Side-chain changes at a nanobody interface with thioredoxin

The target was thioredoxin, with the sequence: MYTELTEDTLQNIVNDNEKVVVQYGATWCGNCRIMKPKFKKLAAENEEIPFLYVDAEKLPESRKLATVDNLPTFAIFKNGELVNQVQSNQAESLINLFNELH

The starting nanobody, numbered sequentially along its chain, was: EVQLVESGGGLVRAGGSLRLSCAASLRIPSGYSVRMGWFRQDPGKEREFVAAISLDDGFTSYPDSVKGRFTISKDNARNAVYLQMNNLKPEDTAVYYCAVTIRRIGSVEGYRYWGQGTQVTVSS

A model of the two together, with the target as the first chain:
């Protein structure tokens, strides 16, 4: 299920859920806006997995759970731990990252 | 407390159509959002997601198995959703459950409220 995170609580969410998918973004980020529909589409196909949009400037503690050097950065978490991440504007890269959650 | 009332199940031939309805008795507090969905389950198998819609913005979700055949719609005045199921196949046979998540905007919460289920049977 797609959610835009509003509180700096990503650590609690990844601890409380078996699988979590994150898009790190910012309001000024054009590629973040382009990739958000693709992220929401993947979330729509995986309704019971949390898919979180995290503003990397507004939520600094949530940003620290991954290495966010450029935007968008996508990250996958399993059982409270970062599994992998990718910086990309390609839907294929997001889908390939997501498939690693198995 | 939320009550869900489902209807519209039944027996239909392959290639036929059914329309499921689900009404929720709920009041939505300010700062909360509501998402309603349909799930299905055969005995002894895991529950399968079928369709969902957000009552606030109409955002819909479908798995590939039903995309193009099933359409979810909403009636916000009644807190109700409808599932139009077209071109039904024997593999669509299952008990269909309506489900609701009510959550504060920006929070993460799964489906907590479930209907009793309605049987859909698709014969060859």
């Amino acid at each position: 299920m797609y959610t835009e995170l509003t509180e700096d609580t990503l650590q609690n969410i990844v601890n409380d859920n078996e699988k979590v998918v994150v898009q790190y973004g910012a309001t000024w980020c054009g590629n973040c806006r382009i990739m958000k529909p693709k992220f929401k589409k993947l979330a729509a196909e995986n309704e019971e997995i949390p898919f979180l949009y995290v503003d990397a400037e507004k939520l600094p503690e949530s940003r620290k759970l991954a290495t966010v050097d450029n935007l968008p950065t996508f990250a996958i978490f399993k059982n409270g731990e970062l599994v992998n991440q990718v910086q990309s504007n390609q839907a294929e890269s997001l889908i390939n990252l997501f498939n690693e959650l198995h | 407390e939320v009550q869900l009332v489902e209807s519209g199940g039944g027996l239909v031939r392959a290639g036929g159509s059914l329309r499921l309805s689900c009404a929720a008795s709920l009041r939505i507090p300010s700062g909360y959002s509501v998402r309603m969905g349909w799930f299905r389950q055969d005995p002894g198998k895991e529950r399968e997601f079928v369709a969902a819609i957000s009552l606030d913005d109409g955002f819909t979700s479908y798995p590939d198995s039903v995309k193009g055949r099933f359409t979810i719609s909403k009636d916000n005045a009644r807190n109700a959703v409808y599932l139009q199921m077209n071109n039904l196949k024997p593999e669509d046979t299952a008990v269909y459950y309506c489900a609701v998540t009510i959550r504060r905007i920006g929070s993460v919460e799964g489906y907590r409220y479930w209907g009793q289920g309605t049987q859909v049977t698709v014969s060859s």

All structures and outcomes described here are computational predictions, not experimental measurements.

The first variant, S61L/G106E, altered two nanobody residues. S61 in CDR2 rested against A44 in a target helix, while G106 in CDR3 lightly brushed target residues T3 to T6. The pair was predicted to weaken binding greatly relative to the starting design, which remained the parent. No reliable bound arrangement emerged. Either larger side chain may have crowded the target, but their effects could not be separated.

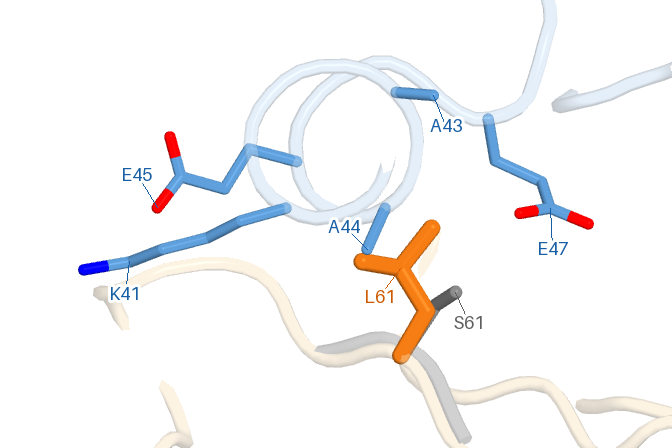
S61L overlaid on the parent's pose near target K41, A44, E45 and E47, with the old side chain gray, the new one orange and target residues blue. Here and below, any dashes link polar atoms that lie close in one sampled model; only those that persist from model to model count as bonds in the text.

T60N replaced a CDR2 threonine that had no consistent contact with the target. The modelled interface was essentially unchanged in quality, and the parent was kept. The asparagine only grazed target A44, consistent with a peripheral position that accepted either small polar residue.

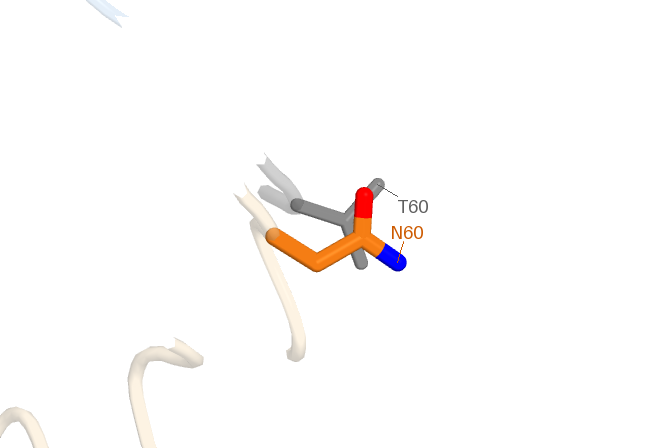
T60N, with no target residue close enough to be drawn.

S61G/R103L removed the serine side chain lying against target A44 and replaced a CDR3 arginine that contacted target M1 and hydrogen-bonded to target T3 and the backbone of target Y2. This combination was predicted to strengthen binding substantially and became the parent. G61 and L103 touched target A44 and M1, respectively, only lightly, but contacts appeared elsewhere: nanobody R35 packed against target E47, nanobody F59 met target A44, and nanobody Y62 formed a backbone-to-backbone hydrogen bond with that alanine. Glycine may have let CDR2 settle closer to the helix, although neither change could be credited individually.

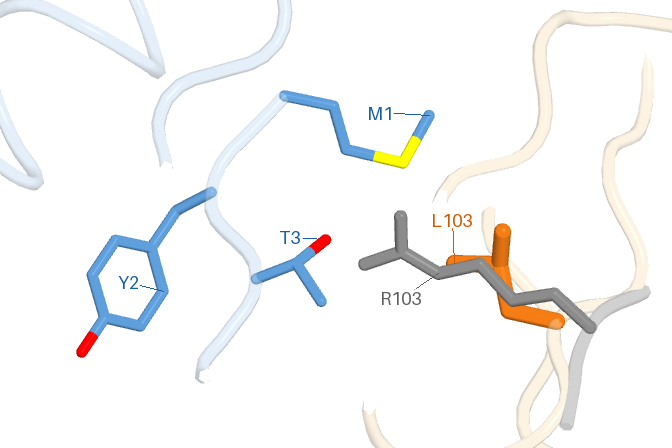
R103L beside target M1, Y2 and T3.

E109R/Y111D changed two CDR3 residues. E109 made only marginal contact with target M1, whereas Y111 lay against target M1 and E47 and hydrogen-bonded to the latter. The modelled interface deteriorated severely, and the variant was discarded. No dependable pose was found. Exchanging the aromatic ring for a carboxylate near target E47 plausibly replaced packing with repulsion, though the charge reversal at 109 may also have contributed.

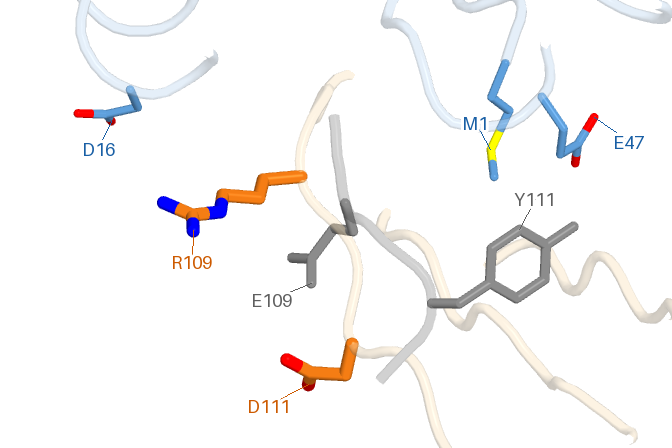
E109R/Y111D overlaid on the parent's pose near target M1, D16 and E47.

In R104V, a CDR3 arginine without persistent target contacts gave way to valine. The change was computed to be unfavorable and was not retained. Valine made no persistent contact either, so direct contacts did not explain the result. Losing a positive charge near an acidic target was one possible cause.

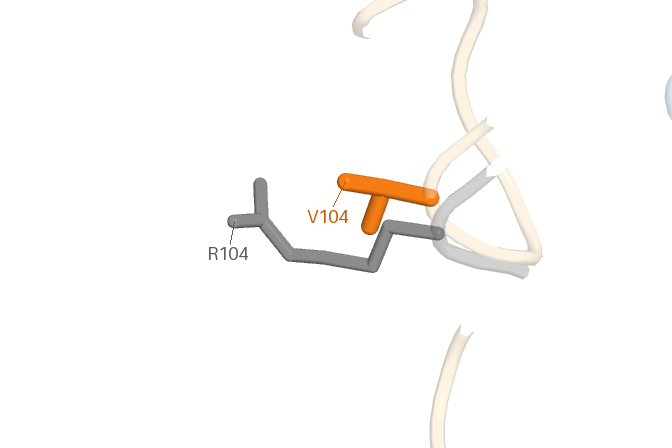
R104V, with no target residue near enough to be shown.

G61S/Y111D restored serine where glycine skimmed target A44 and again removed the tyrosine that engaged target M1 and E47. Binding was predicted to weaken sharply, leaving the parent in place. The complex could not be modelled with confidence. Because serine had been accommodated in the starting design and both Y111D variants had lost their pose, the aspartate was the likelier cause, although it was never examined alone.

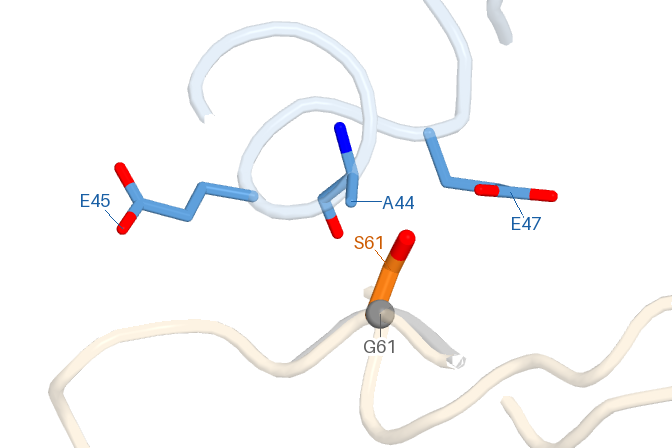
G61S overlaid on the parent's pose beside target A44, E45 and E47.

G106A added a methyl group to the CDR3 glycine that ran lightly along target T3 to T6, where a strand passes into a loop. It was computed to be highly unfavorable and was set aside. No convincing pose remained. Together with the earlier variant containing G106E, this suggested that the site had no room for a side chain, or required a backbone conformation accessible mainly to glycine.

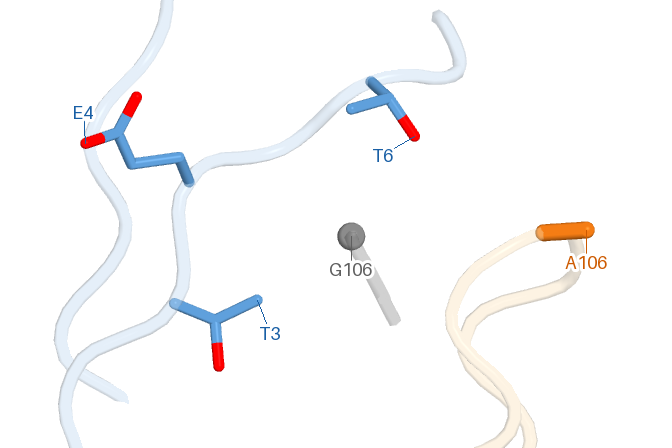
G106A overlaid on the parent's pose alongside target T3, E4 and T6.

T101E lengthened and charged a CDR3 residue that sat against target M1. The modelled interface deteriorated markedly, so threonine was kept. The variant had no well-defined binding position. A carboxylate was probably a poor partner for the nonpolar methionine, and may also have been repelled by nearby target E47.

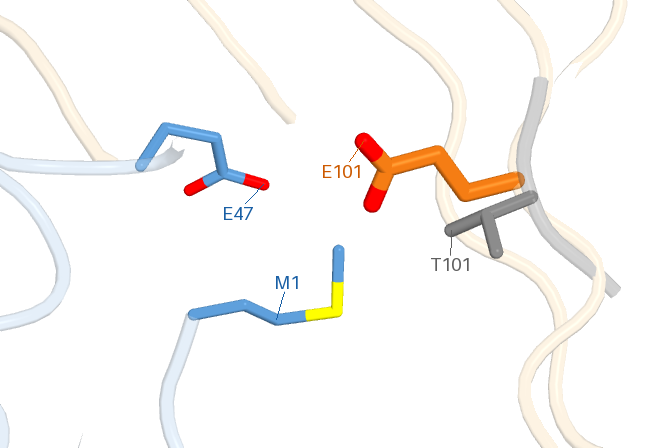
T101E overlaid on the parent's pose near target M1 and E47.

R35N/E109D shortened two side chains. R35 in CDR1 packed against target M1 and E47 and formed a salt bridge with that glutamate, while nanobody E109 scarcely reached target M1. A large weakening of binding was predicted, and neither change was carried forward. The nanobody could not be placed reliably. Loss of the arginine's charge and reach seemed more consequential than the conservative change at 109, but this pair could not establish that.

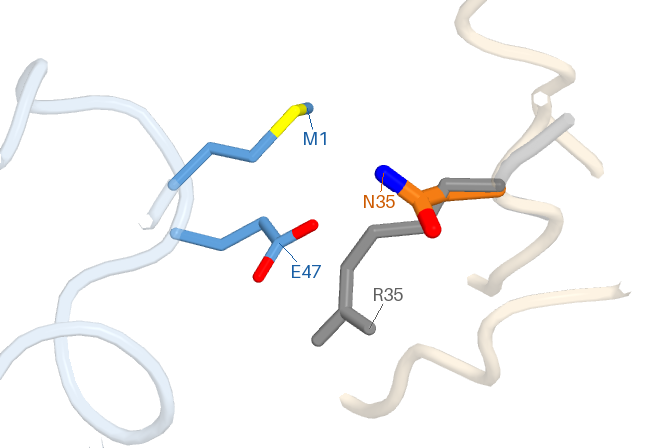
R35N overlaid on the parent's pose next to target M1 and E47.

S107W put a large aromatic group in place of a CDR3 serine at the edge of target T3. This was computed to be strongly unfavorable, and the parent stood. Tryptophan still touched target T3 only slightly, while nanobody framework residue K67 lost its packing against target E45. The ring apparently found no useful surface and may have shifted the nanobody as a whole.

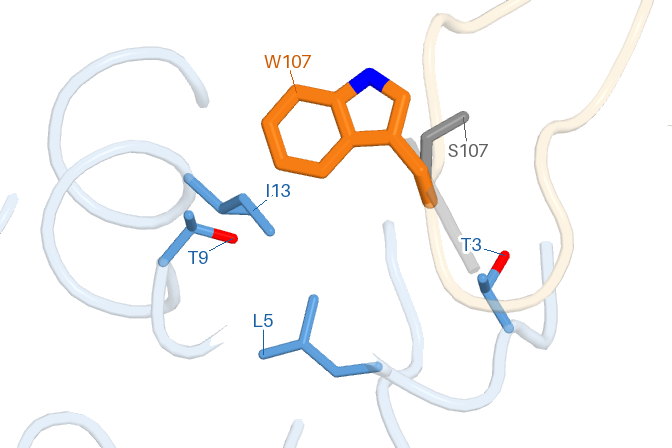
S107W near target T3, L5, T9 and I13.

L103G/V108I altered a CDR3 leucine in light contact with target M1 and a CDR3 valine resting on a nonpolar patch formed by target I13, P50 and L52. The modelled interface deteriorated greatly, and the variant was dropped. G103 had no lasting target contact, and I108 lay against target T3, I13 and L52, no longer P50. Glycine may have loosened the loop, or isoleucine may have fitted the patch less well; the two were not distinguished.

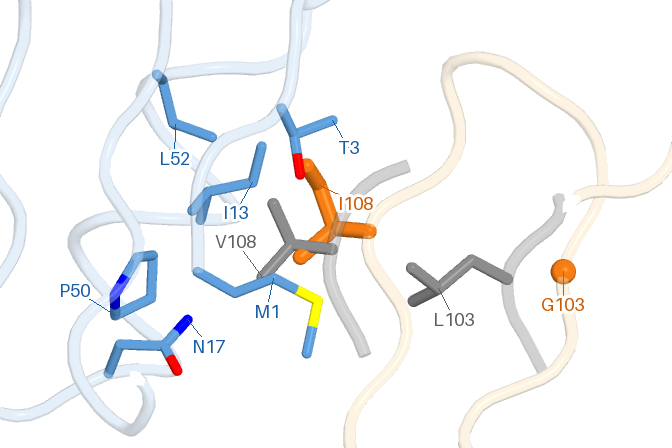
L103G/V108I with target M1, T3, I13, P50 and L52.

T60N was then examined in the S61G/R103L parent, where the threonine just reached target A44. Here it was predicted to strengthen binding, and the variant became the new parent. Asparagine made similarly slight contact with target A44, so the contacts offered no explanation. Since the same change had been neutral earlier, its effect may have depended on the neighboring glycine and the local backbone shape.

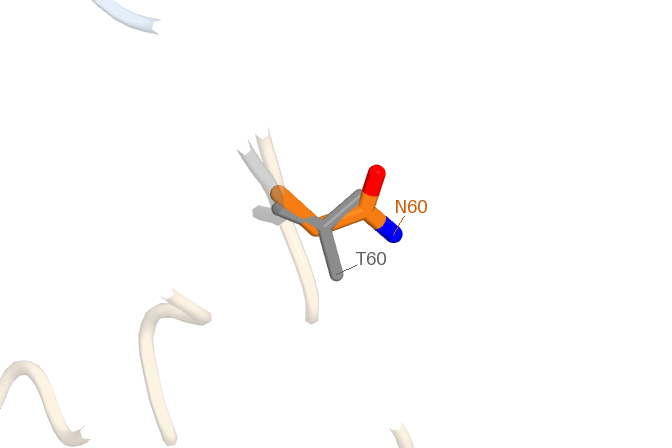
T60N in the S61G/R103L background, with no target residue within drawing range.

G61F introduced an aromatic ring at the CDR2 glycine that brushed target A44. The computed effect was very unfavorable, and glycine stayed. No credible pose was obtained. Glycine and serine had both been accommodated here, whereas neither the leucine nor the phenylalanine variant held a pose, suggesting that there was little space against the target helix.

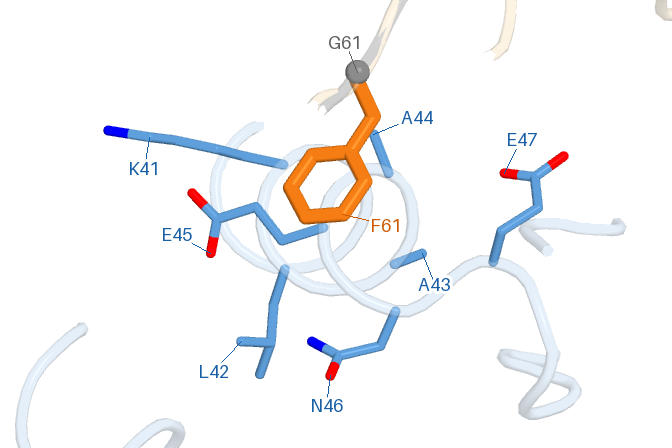
G61F overlaid on the parent's pose beside target residues K41 to E47.

R35N was next made by itself, removing the arginine that lay across target M1 and paired with target E47. It was predicted to weaken binding drastically and was rejected. The bound arrangement was again uncertain, showing that this change sufficed without E109D. A short, neutral amide presumably could replace neither the salt bridge nor the packing of the long side chain.

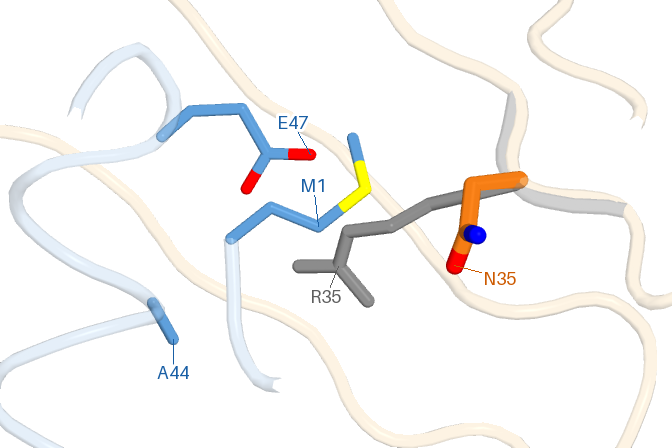
R35N overlaid on the parent's pose with target M1, A44 and E47.

A52H enlarged a CDR2 alanine that made glancing contact with target E47. The modelled interface deteriorated steeply, and the parent was unchanged. The variant yielded no trustworthy pose. The imidazole ring probably crowded the space around target E47, where nanobody R35 also had to fit.

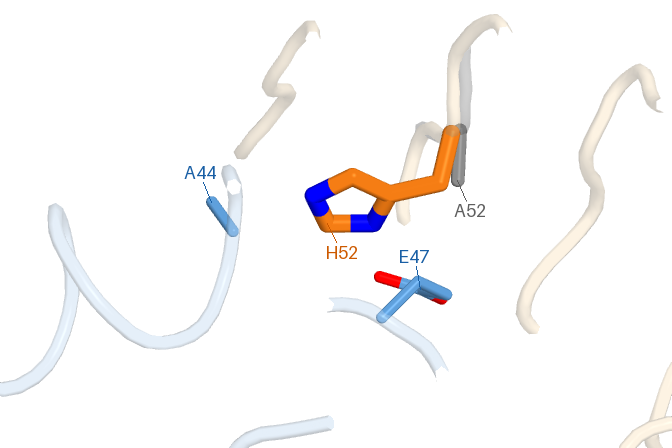
A52H overlaid on the parent's pose near target A44 and E47.

R35H offered an imidazole in place of the arginine contacting target M1 and salt-bridging to target E47. This change was computed to be highly unfavorable and was not adopted. As with asparagine, no secure pose was found. Histidine is shorter than arginine and mostly uncharged at neutral pH, so both results pointed to a need for length and positive charge.

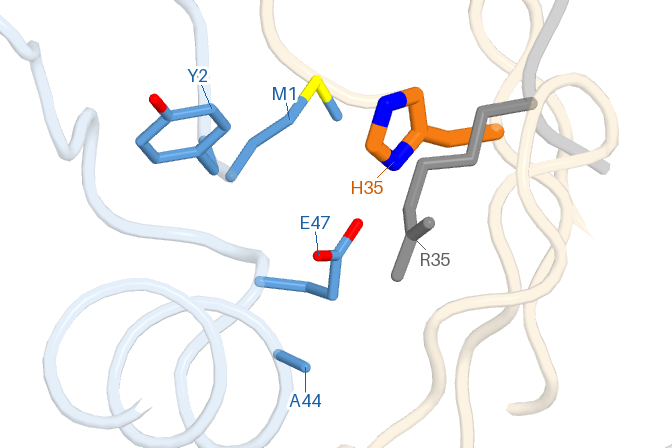
R35H beside target M1, Y2, A44 and E47.

V108T exchanged a methyl group for a hydroxyl on the CDR3 valine, which in this parent rested on target T3 and I13. Binding was predicted to weaken, and valine was retained. Threonine kept both contacts, the backbone of nanobody S107 gained a hydrogen bond to target T3, and nanobody Y111 gained packing on target M1 and a hydrogen bond to target E47. However, nanobody G106 lost its backbone hydrogen bonds to target T6, and nanobody R112 lost its salt bridge to target E48. A polar group beside the isoleucine may have been costly and prompted the loop to shift.

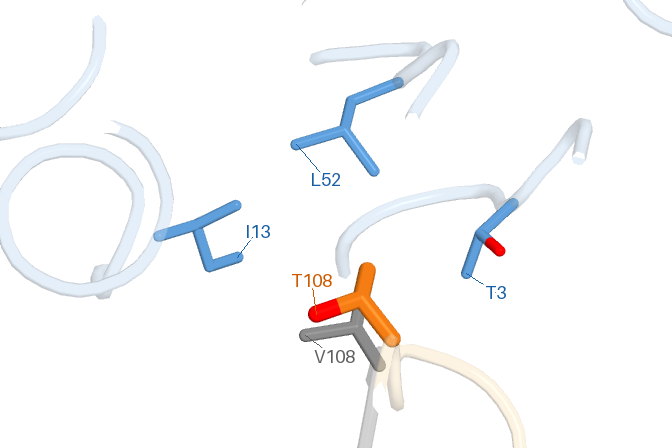
V108T near target T3, I13 and L52.

The best design overall carried T60N/S61G/R103L. It had a confidently modelled interface and was predicted to bind much more strongly than the starting nanobody.

Its sequence was: EVQLVESGGGLVRAGGSLRLSCAASLRIPSGYSVRMGWFRQDPGKEREFVAAISLDDGFNGYPDSVKGRFTISKDNARNAVYLQMNNLKPEDTAVYYCAVTILRIGSVEGYRYWGQGTQVTVSS

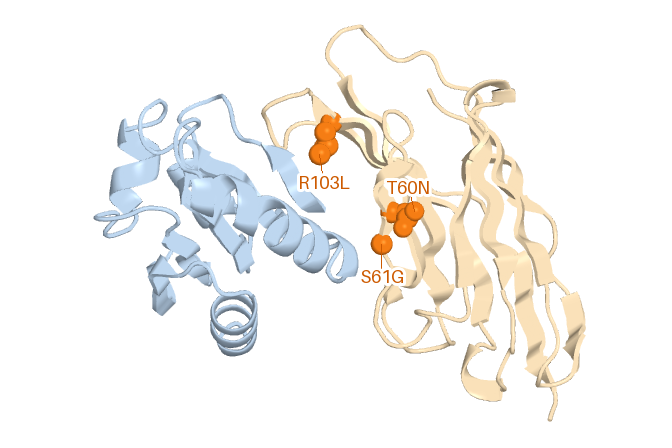
The final complex, with the target pale blue, the nanobody pale orange and side chains that differ from the start shown as orange spheres.

Taken together, the predictions favored a binder that met thioredoxin's acidic residues with long, positive side chains. Nanobody R35, lying across target M1 and paired with target E47, was the best-supported requirement. In the final model, nanobody K67, R104 and R112 also formed salt bridges with target E45, E7 and E48, respectively, the R104 pairing offering a possible reason for the earlier cost of valine there. Packing came from nanobody T101 and L103 on target M1, a compact nonpolar V108 on target T3 and I13, and the nanobody's aromatic residues: F39 on target E48, F49 on target E45 and E47, and F59 on target K40 and A44. Tyrosine at nanobody position 111 appeared worth keeping, although that evidence came only from paired changes and it was not among the final contacts.

Where the nanobody approached closely, the predictions favored small residues: glycine at 106, whose backbone hydrogen-bonded to target T6, glycine at 61 with asparagine beside it, alanine at 52 and serine at 107. They disfavored added bulk at the four small positions, a shorter and uncharged residue at 35, a hydroxyl at 108, and new acidic side chains near target M1 and E47.